Interviewer: What chemical problem does this site on the Yippee domain-containing protein from Vitis vinifera pose?

Designer: It mixes hydrophobic side chains with acidic ones across strands and loops, so an antibody must cover greasy surface without stranding charges. Every structure and outcome here is a prediction, with no measurement behind it.

Interviewer: The target sequence is: MGRIFVVEFERNSETMFFCCGSCGTGIAHRDKLAASFTSPDDPGIKIHHFDEIKNVVIGGPSTEVAALSQDMVVAADINCVTCNNLLGWKFLHFNSIPIETINQIVLVPAELKLWNGTEMVDATTI

The starting antibody Fv, numbered sequentially along each chain, is: VH: EVQLEESGGGLVTPGGSLRLSCAASGYTIIYRRSSWVRQTPEKRLEWVAFITPIFGPKSYPDTVKGRFTISRDDAKNTLYLQMSSLQSEDTAMYYCTRDVSEDSFYWGRGTTLTVSS VL: QAVVTQESALTTSPGETVTLTCRSSTGAIGDNDYFNWVQEKPDHLFTGLIGAMNNRAAGVPVRFSGSLIGGKAALTITGAQTEDEAIYFCALANFSTEVFGGGTKLTVL

Does the first candidate, heavy-chain Y31W, undermine what that design does well?

Designer: Yes, it is predicted to undermine it. Tyr31, in CDR-H1, packs against the target's Leu86, Trp89, Val108 and Glu111, and hydrogen-bonds to Glu111. Tryptophan yields no reliable pose, perhaps because it is bulkier and lacks the hydroxyl.

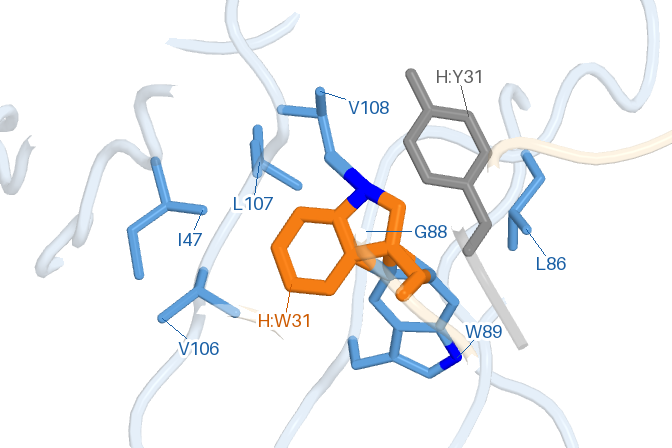
Heavy-chain Y31W near the target's Leu86, Trp89 and Val108, with the old side chain gray, the new one orange and target residues blue. These views use one predicted model apiece and draw its polar contacts as dashes; the text goes by what most predictions agree on, which may be fewer bonds.

Interviewer: Do heavy-chain R32Q and R98Y together improve or spoil binding?

Designer: They tend to spoil predicted binding, and the pose becomes uncertain. Arg32 forms salt bridges with the target's Glu64 and Asp77, which neutral glutamine cannot do. Arg98, in CDR-H3, has no steady target contact, but I cannot separate the two effects.

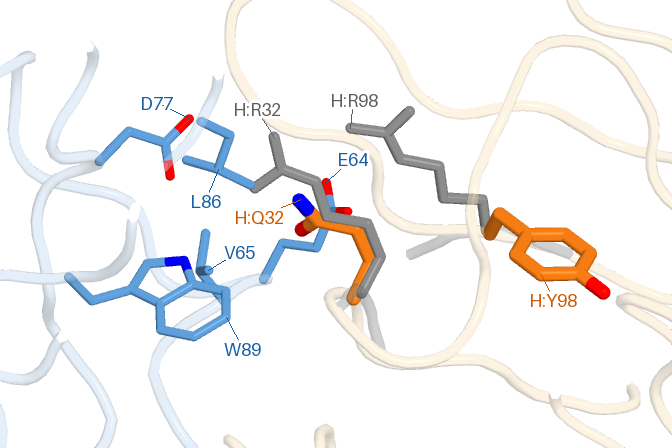
Heavy-chain R32Q and R98Y laid onto the earlier pose, with the target's Glu64 and Asp77.

Interviewer: How does heavy-chain F55V rank against the running best?

Designer: Below it, by prediction. Phe55, in CDR-H2, rests on the target's Thr38, Ser39 and Ile47. Valine is probably too short to span that surface, and no dependable pose emerges.

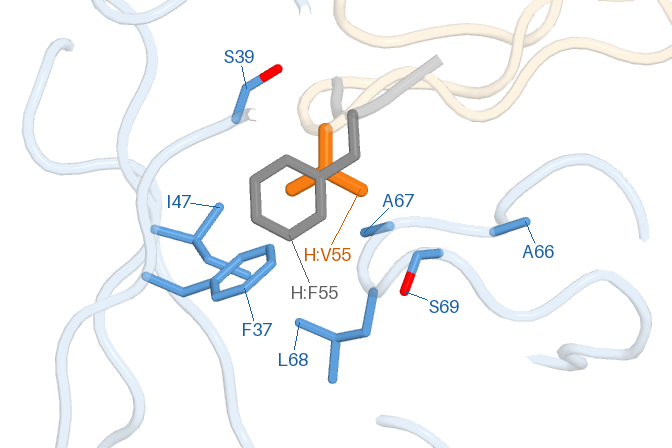
Heavy-chain F55V near the target's Phe37, Ser39 and Ile47.

Interviewer: Does heavy-chain Y31R cost us anything?

Designer: Yes, modelled binding drops, with no trustworthy pose. Arginine could in principle pair with the target's Glu111, but it probably cannot replace the ring against Leu86, Trp89 and Val108. The starting design remains the running best.

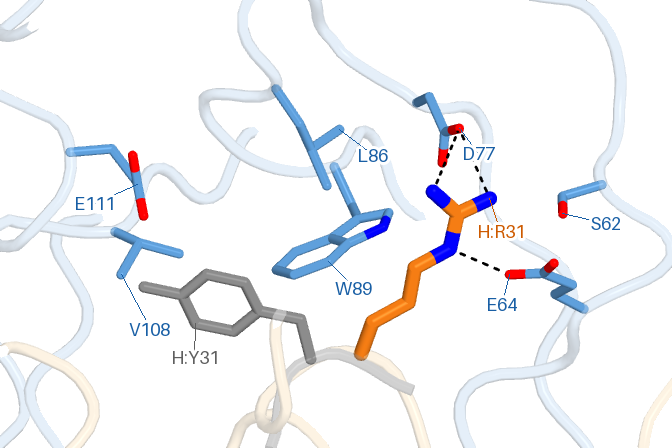
Heavy-chain Y31R near the target's Trp89, Val108 and Glu111.

Interviewer: Does heavy-chain I54L weaken what we have?

Designer: No, it is predicted to build on it. Leucine keeps isoleucine's contacts with the target's Ile45 and Trp89, and neighbouring heavy-chain Phe55 now reaches Ile45 too. Moving the branch away from the backbone may let the loop settle better. I54L carries forward.

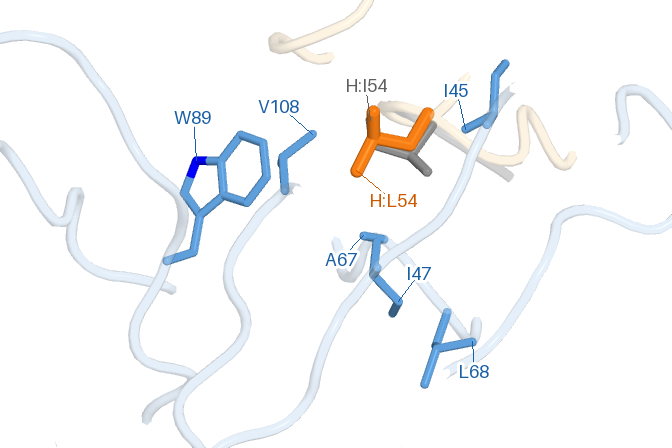
Heavy-chain I54L near the target's Ile45 and Trp89.

Interviewer: Which way does heavy-chain F55K move binding?

Designer: Sharply down, in the prediction. In the running best, Phe55 covers a largely nonpolar target patch including Phe37, Ile45, Ile47, Ala67 and Leu68. Lysine gives no settled pose, plausibly because it removes the broad ring and brings a charge that is costly to bury.

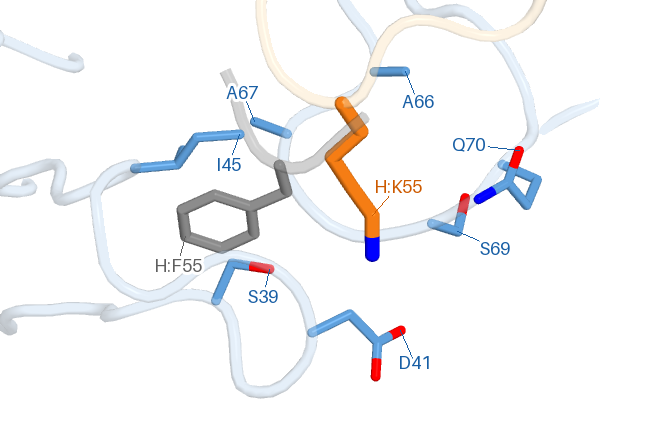
Heavy-chain F55K near the target's Ser39, Ile45 and Ala67.

Interviewer: Where does heavy-chain P57T with light-chain M53L rank?

Designer: Above the running best in predicted binding, so both carry forward. In CDR-L2, Met53 has no steady contact, whereas Leu53 packs on the target's Pro61, Ser62, Thr63 and Val74. Heavy-chain Pro57 touches the target's Gln70, but Thr57 makes no lasting contact in this model.

Light-chain Asn32 also gains a hydrogen bond to the target's Asp71, while heavy-chain Phe55 loses Phe37 and Ile47. The new leucine packing is a tempting explanation, but neither mutation appears alone.

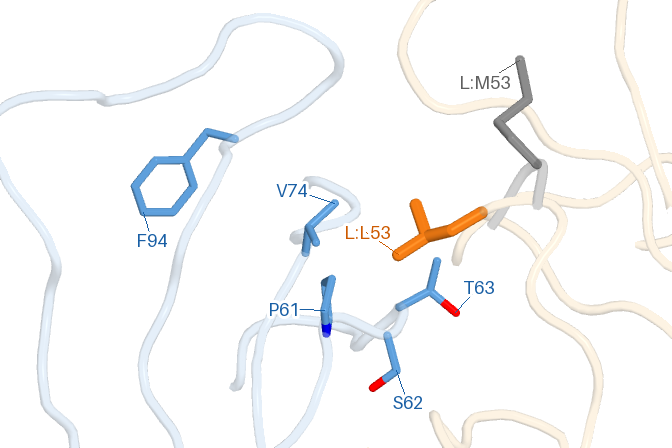
Light-chain M53L near the target's Pro61, Thr63 and Val74.

Interviewer: Is there a price for heavy-chain Y31K with F55H?

Designer: Yes, a large predicted loss, and the pose is unresolved. Lysine gives up Tyr31's ring against the target's Trp89, while histidine offers a smaller, more polar ring where Phe55 meets Pro40, Ile45 and Leu68. Either could be responsible.

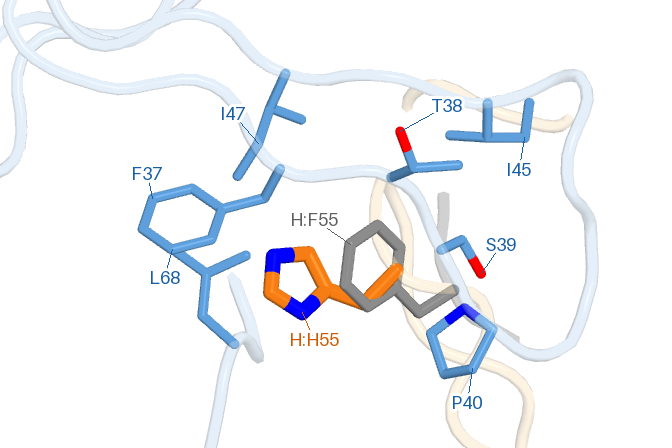
Heavy-chain F55H near the target's Pro40, Ile45 and Leu68.

Interviewer: Does heavy-chain L54A undermine the running best?

Designer: Yes, severely, according to the prediction. Leu54 lies against the target's Ile45, Ala67 and Trp89. Alanine's methyl group would probably leave a gap there, and the antibody finds no convincing placement.

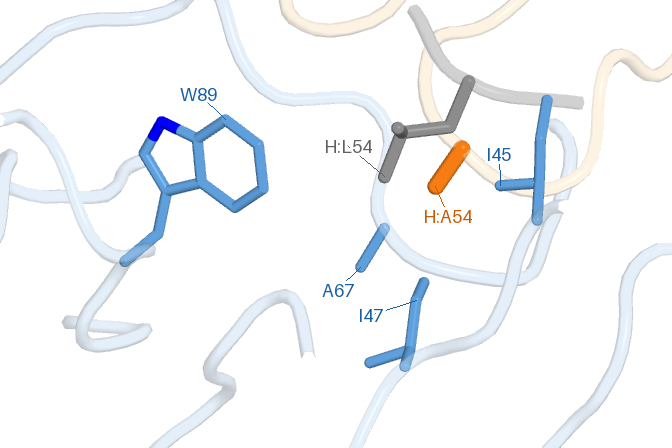
Heavy-chain L54A near the target's Ile45, Ala67 and Trp89.

Interviewer: Does light-chain Y34F tend to help or harm?

Designer: It greatly improves predicted binding and joins the running best. Tyr34, in CDR-L1, packs on the target's Met72, while phenylalanine reaches Thr63 and Ile97 as well. Shedding the hydroxyl may let the ring sit closer without burying a polar group.

In the heavy chain, Thr52 gains a hydrogen bond to the target's Gln70, Leu54 reaches Val108 and Phe55 regains Ile47. Heavy-chain Glu102 loses the target's Ser62, and light-chain Asn32 loses its bond to Asp71.

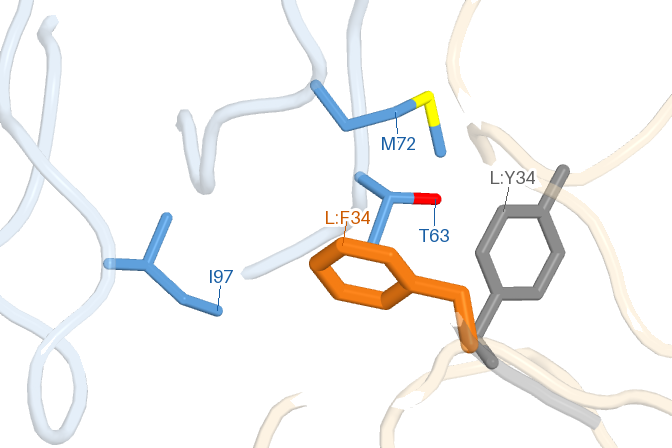
Light-chain Y34F near the target's Thr63, Met72 and Ile97.

Interviewer: How should light-chain F95Y be ranked?

Designer: About level with the running best in the model, so Phe95 stays. Either ring at this CDR-L3 position packs on the target's Asp71, and the added hydroxyl brings no evident benefit.

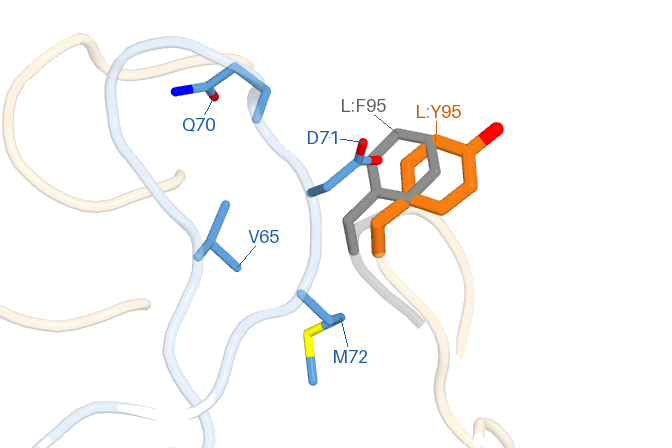
Light-chain F95Y near the target's Asp71 and Met72.

Interviewer: Do heavy-chain R33Q and L54V cost anything?

Designer: Yes, some predicted binding is lost. Arg33 only brushes the target's Val65 and Met72, and glutamine brushes just Val65. Val54 keeps the target's Trp89 but loses Ile45 and Val108, and heavy-chain Thr52 loses its bond to Gln70. Valine's shorter reach is a plausible cause, though R33Q may contribute.

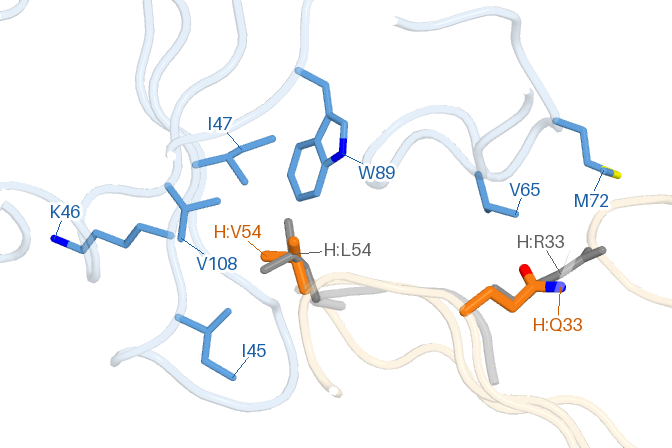
Heavy-chain L54V and R33Q near the target's Ile45, Val65, Trp89 and Val108.

Interviewer: Do heavy-chain S101T and D103V erode what already works?

Designer: Yes, the predicted setback is large. In CDR-H3, Ser101 grazes the target's Ser62, Thr63 and Glu64, and threonine packs on Thr63. Asp103 grazes the target's Pro61, while valine has no steady contact.

Those small local changes do not explain the result. Farther away, heavy-chain Thr52 and Thr57, both hydrogen-bonded to the target's Gln70 in the running best, lose those bonds, and light-chain Phe95 leaves Asp71. The antibody may have shifted.

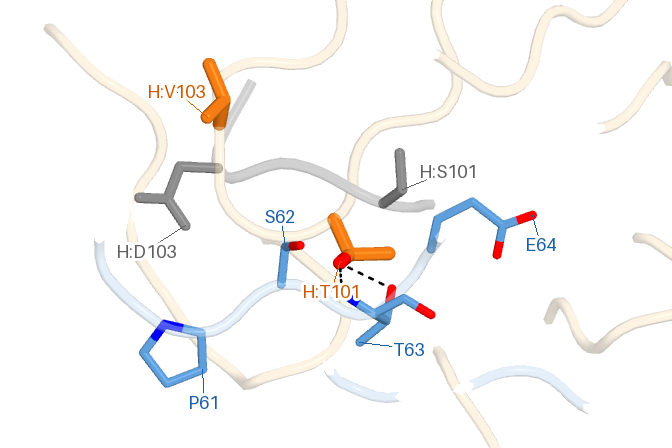
Heavy-chain S101T and D103V near the target's Pro61, Thr63 and Glu64.

Interviewer: Does light-chain F95N improve or spoil binding?

Designer: It tends to spoil modelled binding. Asparagine keeps the target's Asp71 and adds Met72, but the heavy chain loses its bonds to Gln70 and Leu54's contact with Val108. Since tyrosine is tolerated, a ring here may help hold the wider interface in place.

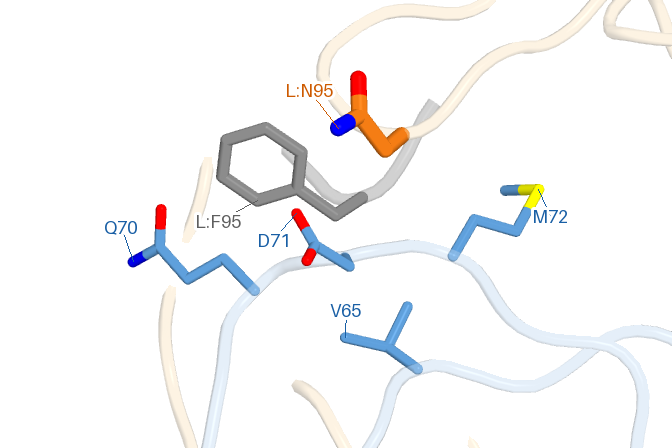
Light-chain F95N near the target's Gln70, Asp71 and Met72.

Interviewer: Where does light-chain L53N stand?

Designer: Far below the running best, by prediction. Leu53 covers the target's Pro61, Ser62, Thr63, Val74 and Phe94, while asparagine holds none of them steadily. Heavy-chain Thr52 also loses the target's Val65 and Gln70, and Leu54 loses Val108. Asparagine is close to leucine in size, so polarity is the likely problem, although nonpolar methionine's lack of contact suggests shape matters too.

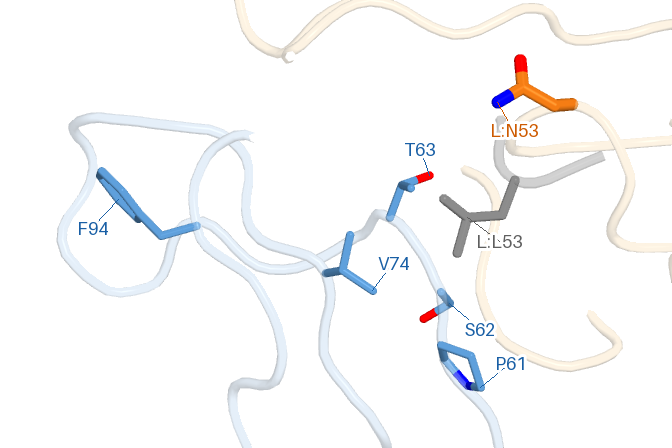
Light-chain L53N near the target's Pro61, Val74 and Phe94.

Interviewer: Does light-chain N32S cost us binding?

Designer: No, predicted binding roughly holds, and with no gain we keep Asn32. It hydrogen-bonds to the target's Ser96, whereas serine only skims Ser96 and Ile97. That bond seems to add little, perhaps because water can replace it.

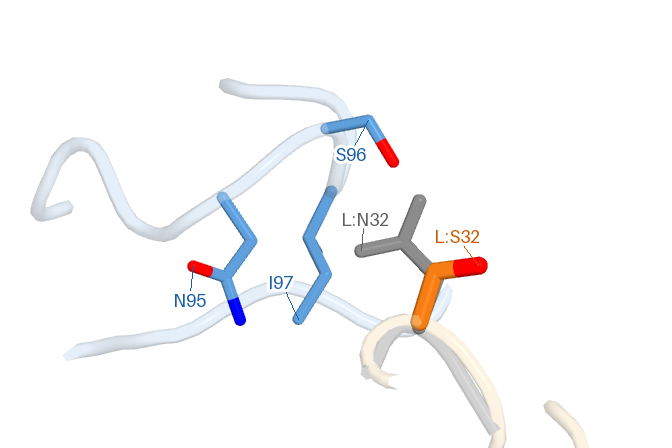
Light-chain N32S near the target's Asn95, Ser96 and Ile97.

Interviewer: Which design is best overall?

Designer: The one with heavy-chain I54L and P57T and light-chain Y34F and M53L. It is predicted to bind far better than the start, with a confidently modelled interface.

Its sequence is: VH: EVQLEESGGGLVTPGGSLRLSCAASGYTIIYRRSSWVRQTPEKRLEWVAFITPLFGTKSYPDTVKGRFTISRDDAKNTLYLQMSSLQSEDTAMYYCTRDVSEDSFYWGRGTTLTVSS VL: QAVVTQESALTTSPGETVTLTCRSSTGAIGDNDFFNWVQEKPDHLFTGLIGALNNRAAGVPVRFSGSLIGGKAALTITGAQTEDEAIYFCALANFSTEVFGGGTKLTVL

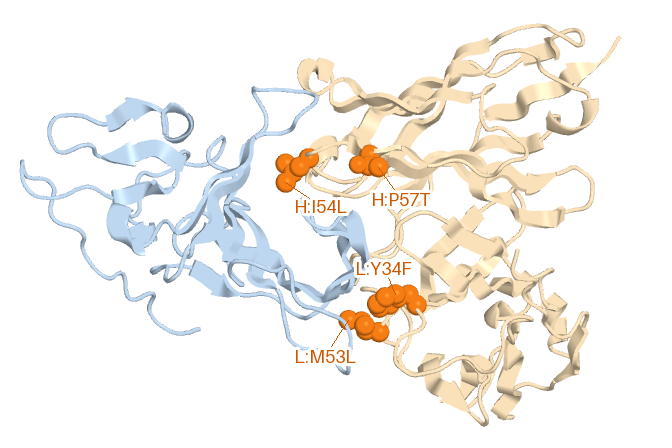
The whole final complex, with the target pale blue, the antibody pale orange and side chains that differ from the start as orange spheres.

Interviewer: What does this target want from a binder?

Designer: The predictions favor well-fitted hydrophobic side chains from both chains. On the heavy chain, that means Tyr31 against the target's Leu86, Trp89 and Val108, with a hydrogen bond to Glu111, Leu54 against Ile45 and Trp89, and Phe55 across the surface around Ile45 and Ile47. On the light chain, they favor Phe34 against the target's Met72 and Ile97, Leu53 against Pro61, Val74 and Phe94, and an aromatic ring at position 95.

Heavy-chain Arg32's salt bridges to the target's Glu64 and Asp77 look worth keeping, as do the bonds from heavy-chain Thr52 and Thr57 to Gln70, though their separate contributions are unknown. Light-chain position 32 accepts asparagine or serine.

The predictions argue against shrinking the hydrophobic anchors, making them charged or more polar, or enlarging heavy-chain Tyr31 to tryptophan. They also urge caution in CDR-H3, where mutating residues with little target contact can still disturb the wider interface.